Researcher: The target is an NBR1-Ig-like domain-containing protein from Hydrogenophaga: MPDHTAILPGERFTKTWALQNAGSVPWNGRSLVWADDELVISLRNAHGQLQPLLDSHLDSLGRNVAVPTTLPGQLEELSVEFAAPLENCSVASIWRLEDAQGRPCFGPRCFLQAVVTVIGG

The starting binder is this nanobody, numbered sequentially: QVQLQESGGGLVQPGGSLRLSCAASGSISSRNKMGWYRQTPGNQRELVATISRYGYTIYADSLKGRFTISRENAENTVYLQMNSLKPEDTAIYYCKYIDFGSSHRVVDYWGQGTQVTVSS

Structure prediction before any mutation:
């Protein structure tokens, strides 16, 4: 499902990312982990003040997707089911690959994202 | 089920320090984060800091290194050391527990909040 896809309020959908192990070391014990607590989204209100995005967020079924053992050269598809909020809005969710110790496998700002626009009624 | 007990808030002069603590009890997952958010009247709760069970920390950029989060896993307790406090730090500080250990839908757990007041 491409980013910025239009969806209906309350609609469930699946976002799938394809990741390839381009290195020389097998991936063992890794997880794709919800990271929305690190998401910094602010909107300017009518007075020009930055305000964080309220309660309208992309809700996921779970926060941890185990990554199968992935040998060098292999491609893995990882999927997360989401539910869109009931309000018309644009919302995002960000996810990060972590090792078994909970450390980012790549740079701490290397996120996978899902971005959708909720339009309907 | 997770219960959170916060402590350490109070009244302090500008430039002073406080240490908040939050103990989590109940069904503690193998992968979680704990952290602190704060709220002023009329505004949303904002991130202050989080720390994973493995020690990975995130801080709000606006705090400029004045606050330090730490964690004692044996007691499932998180601490927030707040130094060089300013009146703008006056808020209710909430402990949050975030579960990453399940593929099932989970909810965040919040403490009841502890007031921090920085006043001359």
């Amino acid at each position: 499902m491409p980013d910025h896809t239009a969806i209906l309020p309350g609609e469930r959908f699946t976002k799938t990312w394809a990741l390839q192990n381009a290195g020389s070391v097998p991936w063992n014990g890794r997880s794709l982990v919800w990271a929305d607590d690190e998401l910094v989204i602010s909107l300017r209100n009518a007075h020009g003040q930055l305000q964080p995005l309220l309660d309208s967020h992309l809700d996921s079924l779970g926060r941890n997707v185990a990554v199968p053992t992935t040998l060098p050269g292999q491609l893995e598809e990882l999927s997360v089911e989401f539910a869109a909020p009931l309000e018309n809005c644009s919302v995002a969710s960000i996810w990060r690959l972590e090792d078994a110790q909970g450390r980012p496998c790549f740079g701490p700002r290397c996120f996978l994202q899902a971005v959708v626009t909720v339009i309907g009624g | 089920q997770v219960q959170l007990q916060e402590s350490g808030g109070g009244l302090v002069q500008p430039g002073g320090s406080l240490r908040l603590s939050c103990a989590a009890s109940g069904s503690i997952s193998s992968r979680n984060k704990m952290g602190w958010y704060r709220q002023t009247p009329g505004n949303q709760r904002e991130l202050v800091a989080t720390i994973s069970r493995y020690g990975y920390t995130i801080y709000a950029d606006s705090l400029k290194g004045r606050f330090t989060i730490s964690r004692e896993n044996a007691e499932n307790t998180v601490y927030l050391q707040m130094n060089s406090l300013k009146p703008e730090d006056t808020a209710i500080y909430y402990c949050k527990y975030i579960d990453f250990g399940s593929s099932h839908r989970v909810v965040d757990y919040w403490g009841q909040g502890t007031q921090v007041t920085v006043s001359s």

All structures and binding effects here are computed predictions, not measurements.

Binder Y54 in CDR2 rests against target Q101 and G102, while binder S102 in CDR3 only grazes target G62, R63 and N64. Could you check whether Y54R with S102N gives the target a stronger partner than our template, the best design so far?

Modeller: No, a weaker one is predicted, with no reliable binding pose. Trading a flat ring for a flexible, charged chain may cost packing, but either edit could be responsible.

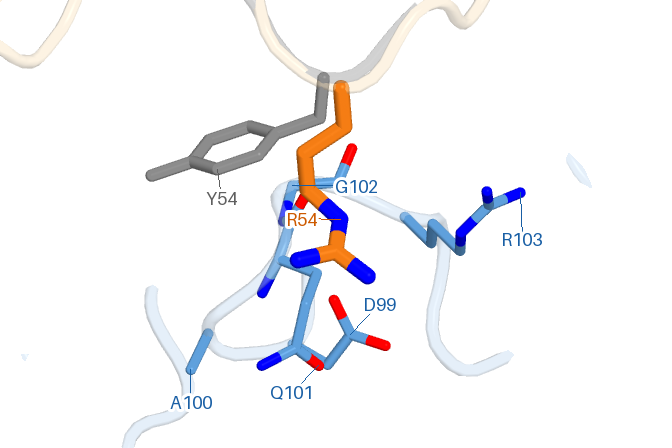
Y54R on the template's pose near target Q101 and G102, with the old side chain gray, the new one orange and target residues blue. Only one of the repeated predictions is pictured each time, with dashes for its possible hydrogen bonds; a bond that most other predictions lack is treated as absent in the text.

Researcher: Binder R31 and D108 form salt bridges with target E98 and R63, respectively. Binder I98 lies against target W34 and D37, and binder S103 brushes target L61, G62 and N64. Does the R31H, I98V, S103M, D108E variant weaken or strengthen the association?

Modeller: It is predicted to weaken it, and the placement becomes uncertain. Histidine is mostly neutral, valine is smaller and glutamate moves the charge outward, so several contacts could suffer at once.

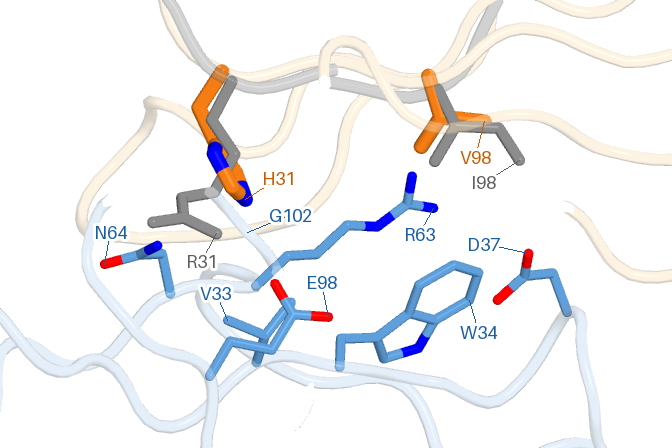
R31H and I98V on the template's pose, with target W34, D37 and E98.

Researcher: Binder V106 sits against target R63. Does V106R, together with S102N at that lightly touching serine, strengthen binding?

Modeller: No, predicted binding gets weaker, without a dependable pose. The new arginine might be repelled by target R63, though S102N is not tested separately.

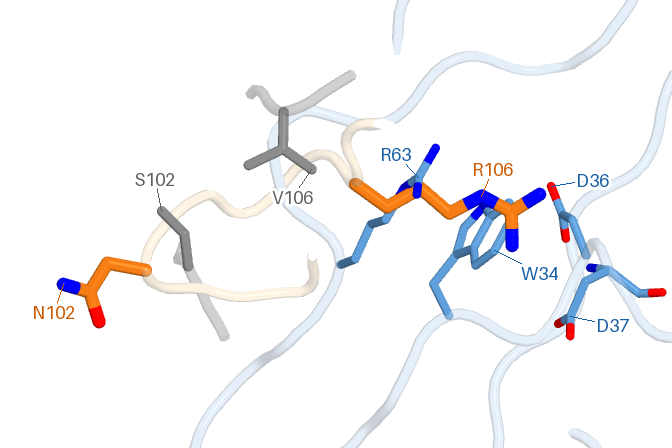
V106R and S102N on the template's pose, with target W34, D37 and R63.

Researcher: Binder R105 pairs with target D59 but also lies near the like charge of target R12. Does R105P, combined with Y54R, S102Y and D108E, make a stronger partner?

Modeller: No, a weaker one in the prediction, with no settled pose. Proline gives up the salt bridge and constrains the loop, but the other edits could matter as much.

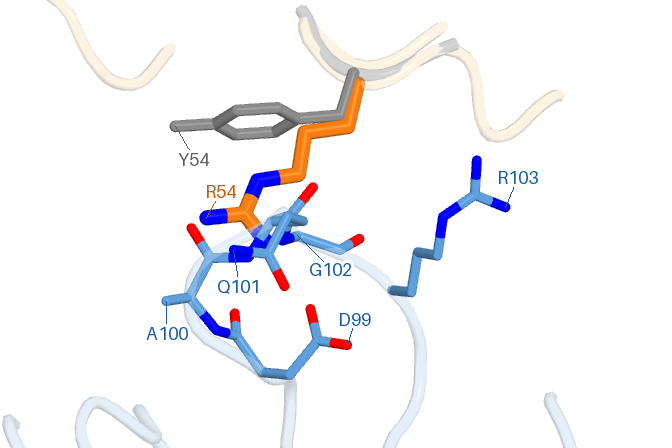
Y54R on the template's pose, with target Q101, G102 and R103.

Researcher: Does S102T alone, at the serine skimming target G62 to N64, weaken or strengthen the association?

Modeller: It is predicted to do neither, so the template stays. Threonine still only grazes target G62 and N64, and binder V106 loses its packing on target R63. The extra methyl apparently finds little to hold.

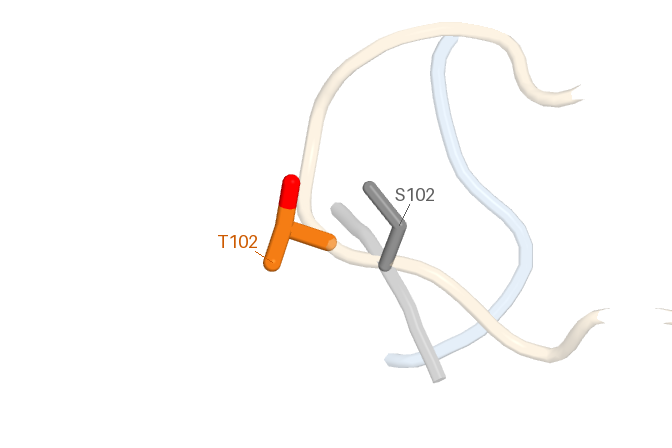
S102T, with no target residue close enough to be drawn.

Researcher: Binder S52 has no steady contact, and binder H104 hardly reaches target G62. Binder I98 covers target W34 and D37, and binder V106 meets target R63. Do S52N, I98F, H104R and V106N strengthen binding?

Modeller: Yes, they strengthen predicted binding, and this variant becomes the template. Binder N52 hydrogen-bonds to the backbone of target G102, and binder R104 forms a salt bridge with target E81. Binder N106 stays against target R63 and adds a hydrogen bond to target D59. Binder F98 keeps the isoleucine's partners, and its ring may suit the tryptophan. The added polar contacts plausibly help, but no single edit can take the credit.

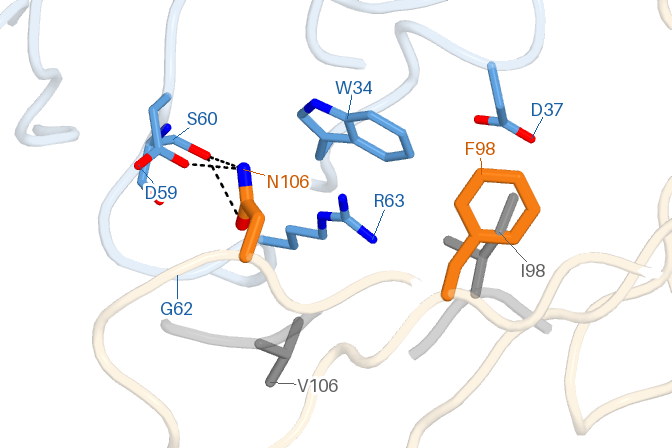
I98F and V106N, with target W34, D37, D59 and R63.

Researcher: Next come Y54R, the reversals F98I and N106V, and V107P. The first three alter the contacts with target Q101 and G102, W34 and D37, and D59 and R63, while binder V107 touches nothing steadily. Is this a stronger partner?

Modeller: No, a weaker one is expected, and its pose is unreliable. Losing two rings and a hydrogen-bonding amide could explain that, as could proline distorting CDR3.

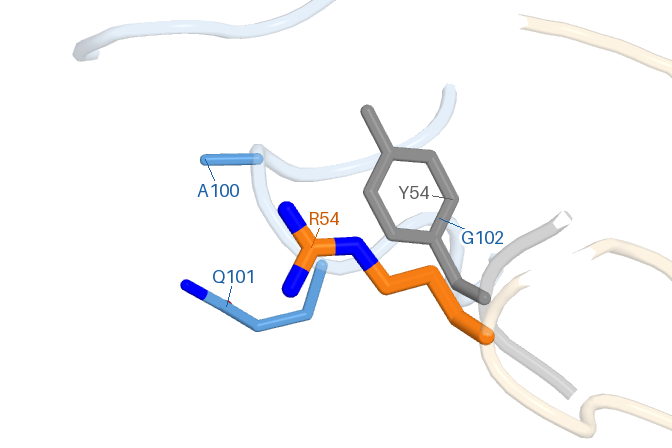
Y54R, with target A100, Q101 and G102.

Researcher: Binder Y56 leans on target P104. Does Y56F weaken or strengthen the association?

Modeller: It weakens the modelled association, leaving no trustworthy pose. Only the hydroxyl is removed, which suggests that it matters, although the tyrosine's packing contact does not explain why.

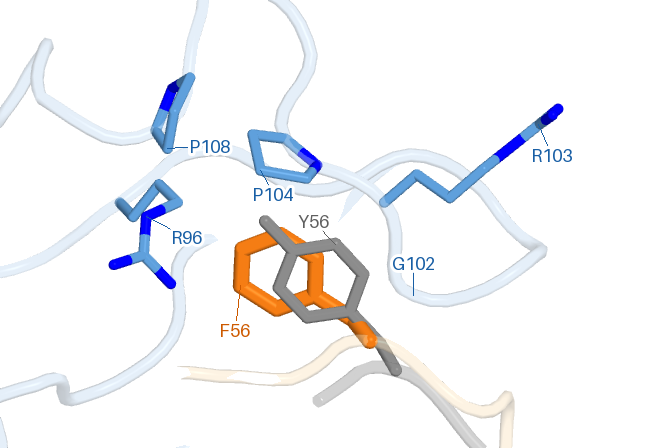
Y56F, with target G102, R103 and P104.

Researcher: Do just Y54R and F98I, replacing the rings against target Q101 and G102 and against target W34 and D37, strengthen binding?

Modeller: No, computed binding gets weaker, again with an uncertain pose. Every variant containing Y54R has lost ground, which casts suspicion on it, but it never appears alone.

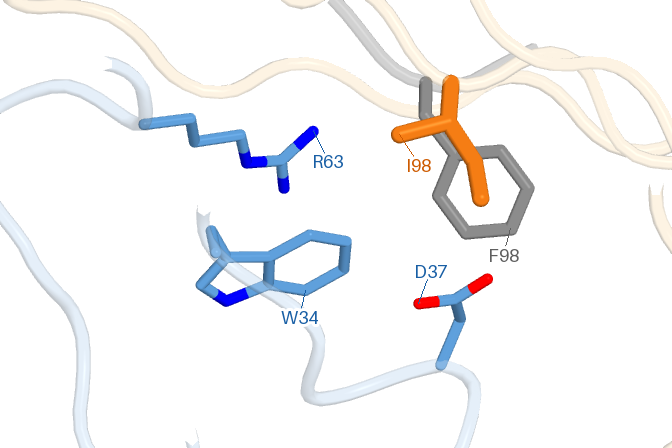
F98I, with target W34, D37 and R63.

Researcher: Consider Y56L, F98I, S103G and N106K. Binder Y56 meets target P104, F98 meets target W34 and D37, S103 grazes target G62, and N106 engages target D59 and R63. Does the target get a stronger partner?

Modeller: No, a far weaker one is predicted, with no convincing pose. Two rings disappear and a positive charge arrives near target R63. These costs may add up, but they cannot be separated.

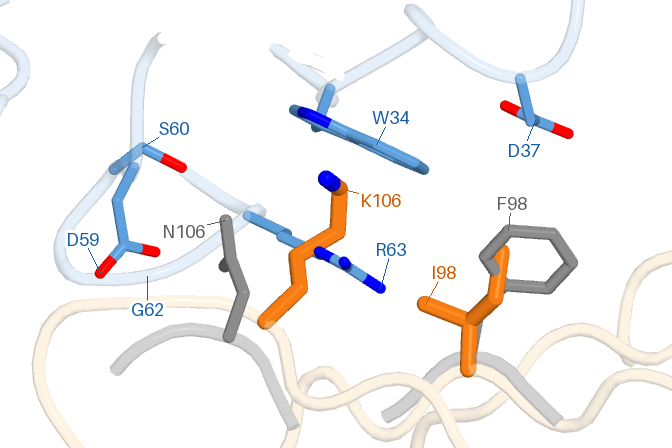
N106K and F98I on the template's pose, with target W34, D59 and R63.

Researcher: Binder F100 is nestled against target V33, W34 and R63. Does F100L weaken or strengthen the association?

Modeller: It strengthens the predicted association, and L100 joins the template. Leucine gives up target V33, keeps W34 and R63, and makes a backbone hydrogen bond with target N64. Binder G101 and S103 gain backbone-to-backbone hydrogen bonds with target R63 and G62, respectively. The smaller side chain probably lets CDR3 settle closer to this target loop.

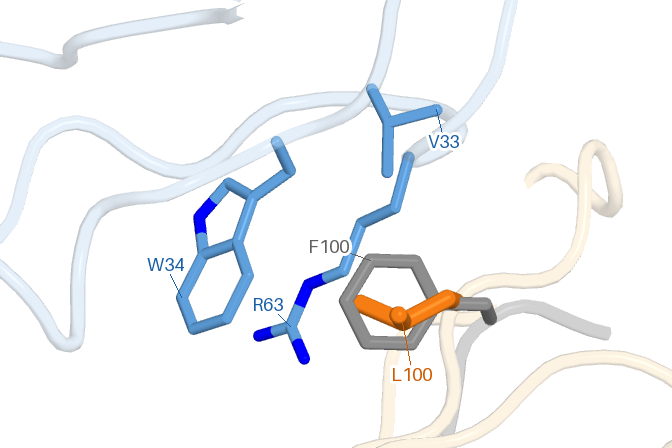
F100L, with target V33, W34 and R63.

Researcher: Does Y56T, replacing the ring on target P104, strengthen binding?

Modeller: No, predicted binding gets weaker. Threonine still touches target P104 and hydrogen-bonds to the backbone of target G102. However, binder G101 and S103 lose their backbone bonds, and binder R104 loses its salt bridge to target E81. Taken with Y56F, this suggests that the site prefers ring and hydroxyl together.

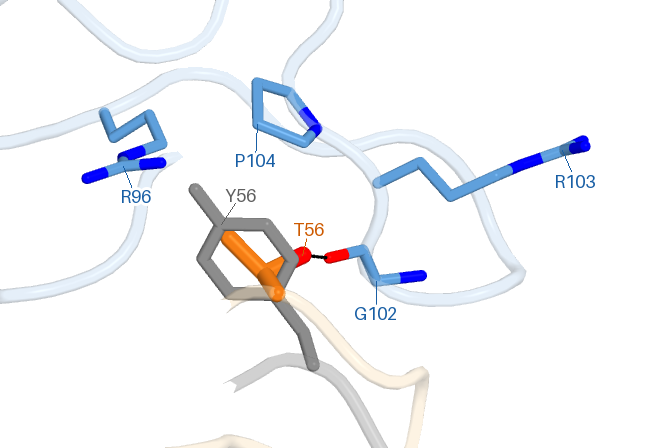
Y56T, with target G102, R103 and P104.

Researcher: Binder L100 lies against target W34 and R63, and binder G101 pairs with the backbone of that arginine. Does L100F with G101K make a stronger partner?

Modeller: No, a weaker one in the prediction. Phenylalanine regains target V33 and lysine keeps the backbone bond, but binder R104 parts from target E81. The decline fits the earlier preference for leucine, although lysine near target R63 may contribute.

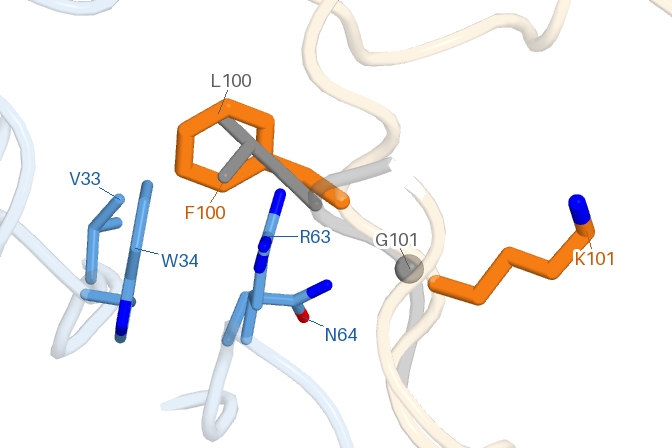
L100F and G101K, with target V33, W34, R63 and N64.

Researcher: Binder N52 and S103 bond to the backbones of target G102 and G62, respectively. Binder Y56 rests on target P104, and binder D108 pairs with target R63. Does the N52D, Y56E, S103R, D108F variant weaken or strengthen the association?

Modeller: It is predicted to weaken it greatly, and no clear pose emerges. Aspartate lacks asparagine's side-chain hydrogen-bond donor, glutamate lacks the ring, and phenylalanine cannot form a salt bridge. Any of these could contribute.

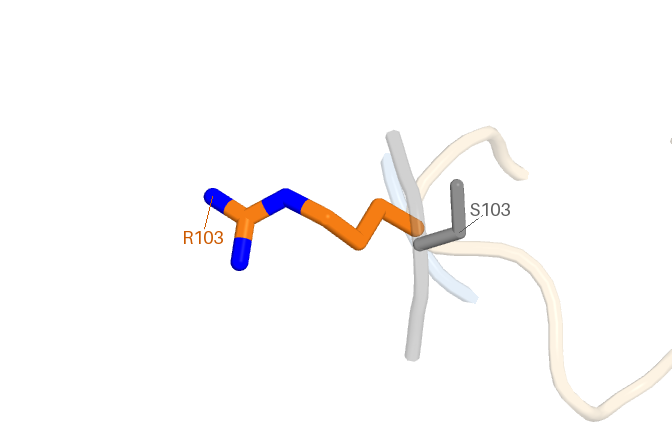
S103R on the template's pose, with no target residue close enough to be drawn.

Researcher: Binder K33 in CDR1 lies against target D37 and forms a salt bridge with it. Does K33H strengthen binding?

Modeller: No, modelled binding gets weaker. Histidine stays against target D37 but offers only a hydrogen bond. Binder N52 and G101 also lose their bonds to the target backbone, and binder R104 leaves target L61. This acidic spot seems to want a full positive charge with lysine's reach.

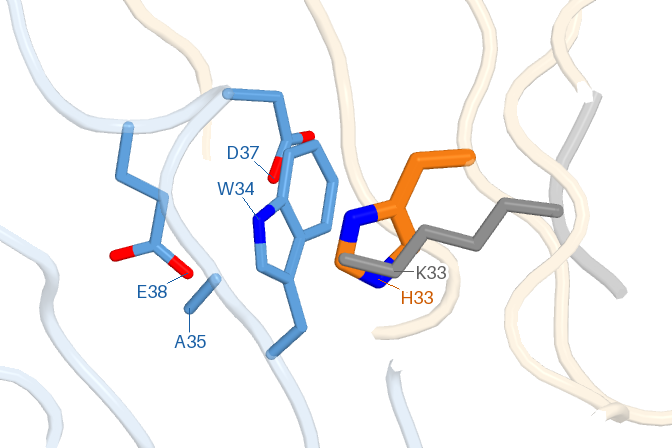
K33H, with target W34, D37 and E38.

Researcher: Binder I58 touches target E38, and binder S103 has its backbone bond with target G62. Does I58K with S103G give a stronger partner?

Modeller: Yes, a stronger one is predicted, and both edits enter the template. Binder K58 lies against target E38, where its charge may help, though no salt bridge appears. Binder G103 only brushes target L61 and G62. Binder R104 takes over the backbone bond to target G62 while leaving target L61 and E81, and binder R105 pairs with target D59. Glycine may allow this rearrangement, but neither edit is isolated.

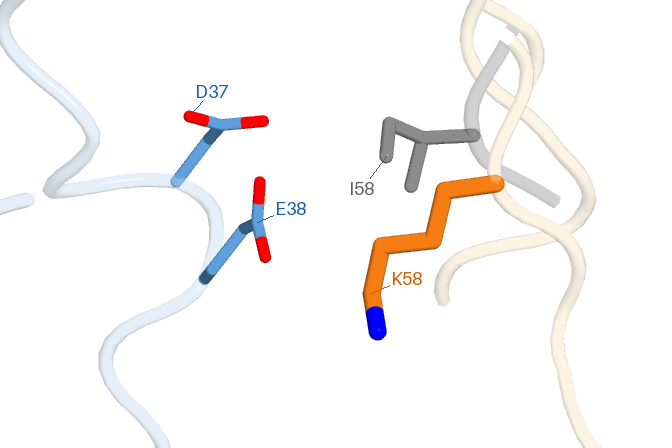
I58K, with target D37 and E38.

Researcher: Binder N52 hydrogen-bonds to the backbone of target G102. Does N52P weaken or strengthen the association?

Modeller: It weakens the predicted association. Proline makes no steady contact, and the pose shifts. Binder Y54 picks up target R103, binder Y56 trades that residue for target P108, and binder R31 swaps target N64 for the backbone of target D99. Binder G101 loses its backbone bond to target R63. The asparagine's hydrogen bond probably helps position CDR2, though proline's rigidity may also hurt.

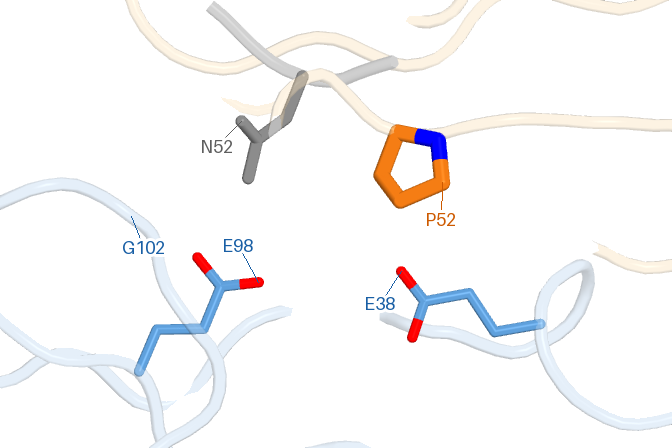
N52P, with target E38, E98 and G102.

Researcher: Which design is best overall?

Modeller: The one carrying S52N, I58K, I98F, F100L, S103G, H104R and V106N. It is predicted to bind far better than the start, with moderate confidence in its interface: QVQLQESGGGLVQPGGSLRLSCAASGSISSRNKMGWYRQTPGNQRELVATINRYGYTKYADSLKGRFTISRENAENTVYLQMNSLKPEDTAIYYCKYFDLGSGRRNVDYWGQGTQVTVSS

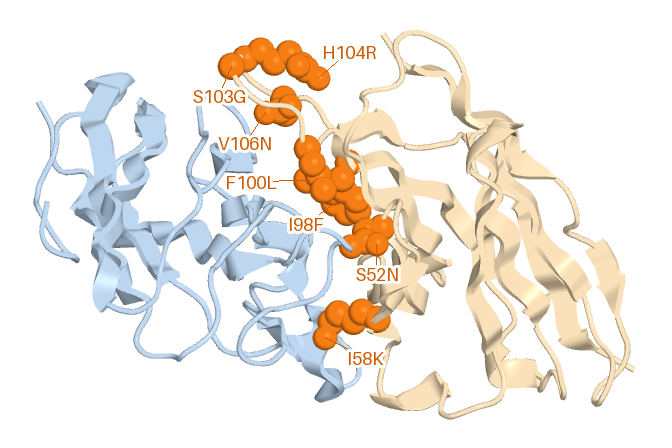
The final complex, with the target pale blue, the binder pale orange and side chains that differ from the start as orange spheres.

Researcher: What does this target want from a binder?

Modeller: The predictions favor a CDR3 that covers target W34 with hydrophobic side chains and runs closely along the backbone of target G62 to N64. Binder F98 and L100 provide that cover, with leucine preferred to phenylalanine at 100. Binder D99, L100, G101, R104 and N106 make hydrogen bonds along that stretch.

They also favor matched charges around this center. Binder R31, K33, K96 and R105 pair with target E98, D37, D55 and D59, respectively, and binder D108 pairs with target R63. Binder K58 lies beside target E38. Among these, the lysine at 33 has the most direct support.

Against target Q101 to P104, the favored CDR2 has a hydrogen-bonding asparagine at 52 and tyrosines at 54 and 56. Single edits argue against proline at 52, histidine at 33, and removing either the ring or the hydroxyl at 56. Arginine at 54 and a positive charge at 106 also look best avoided, though that rests only on variants with several edits.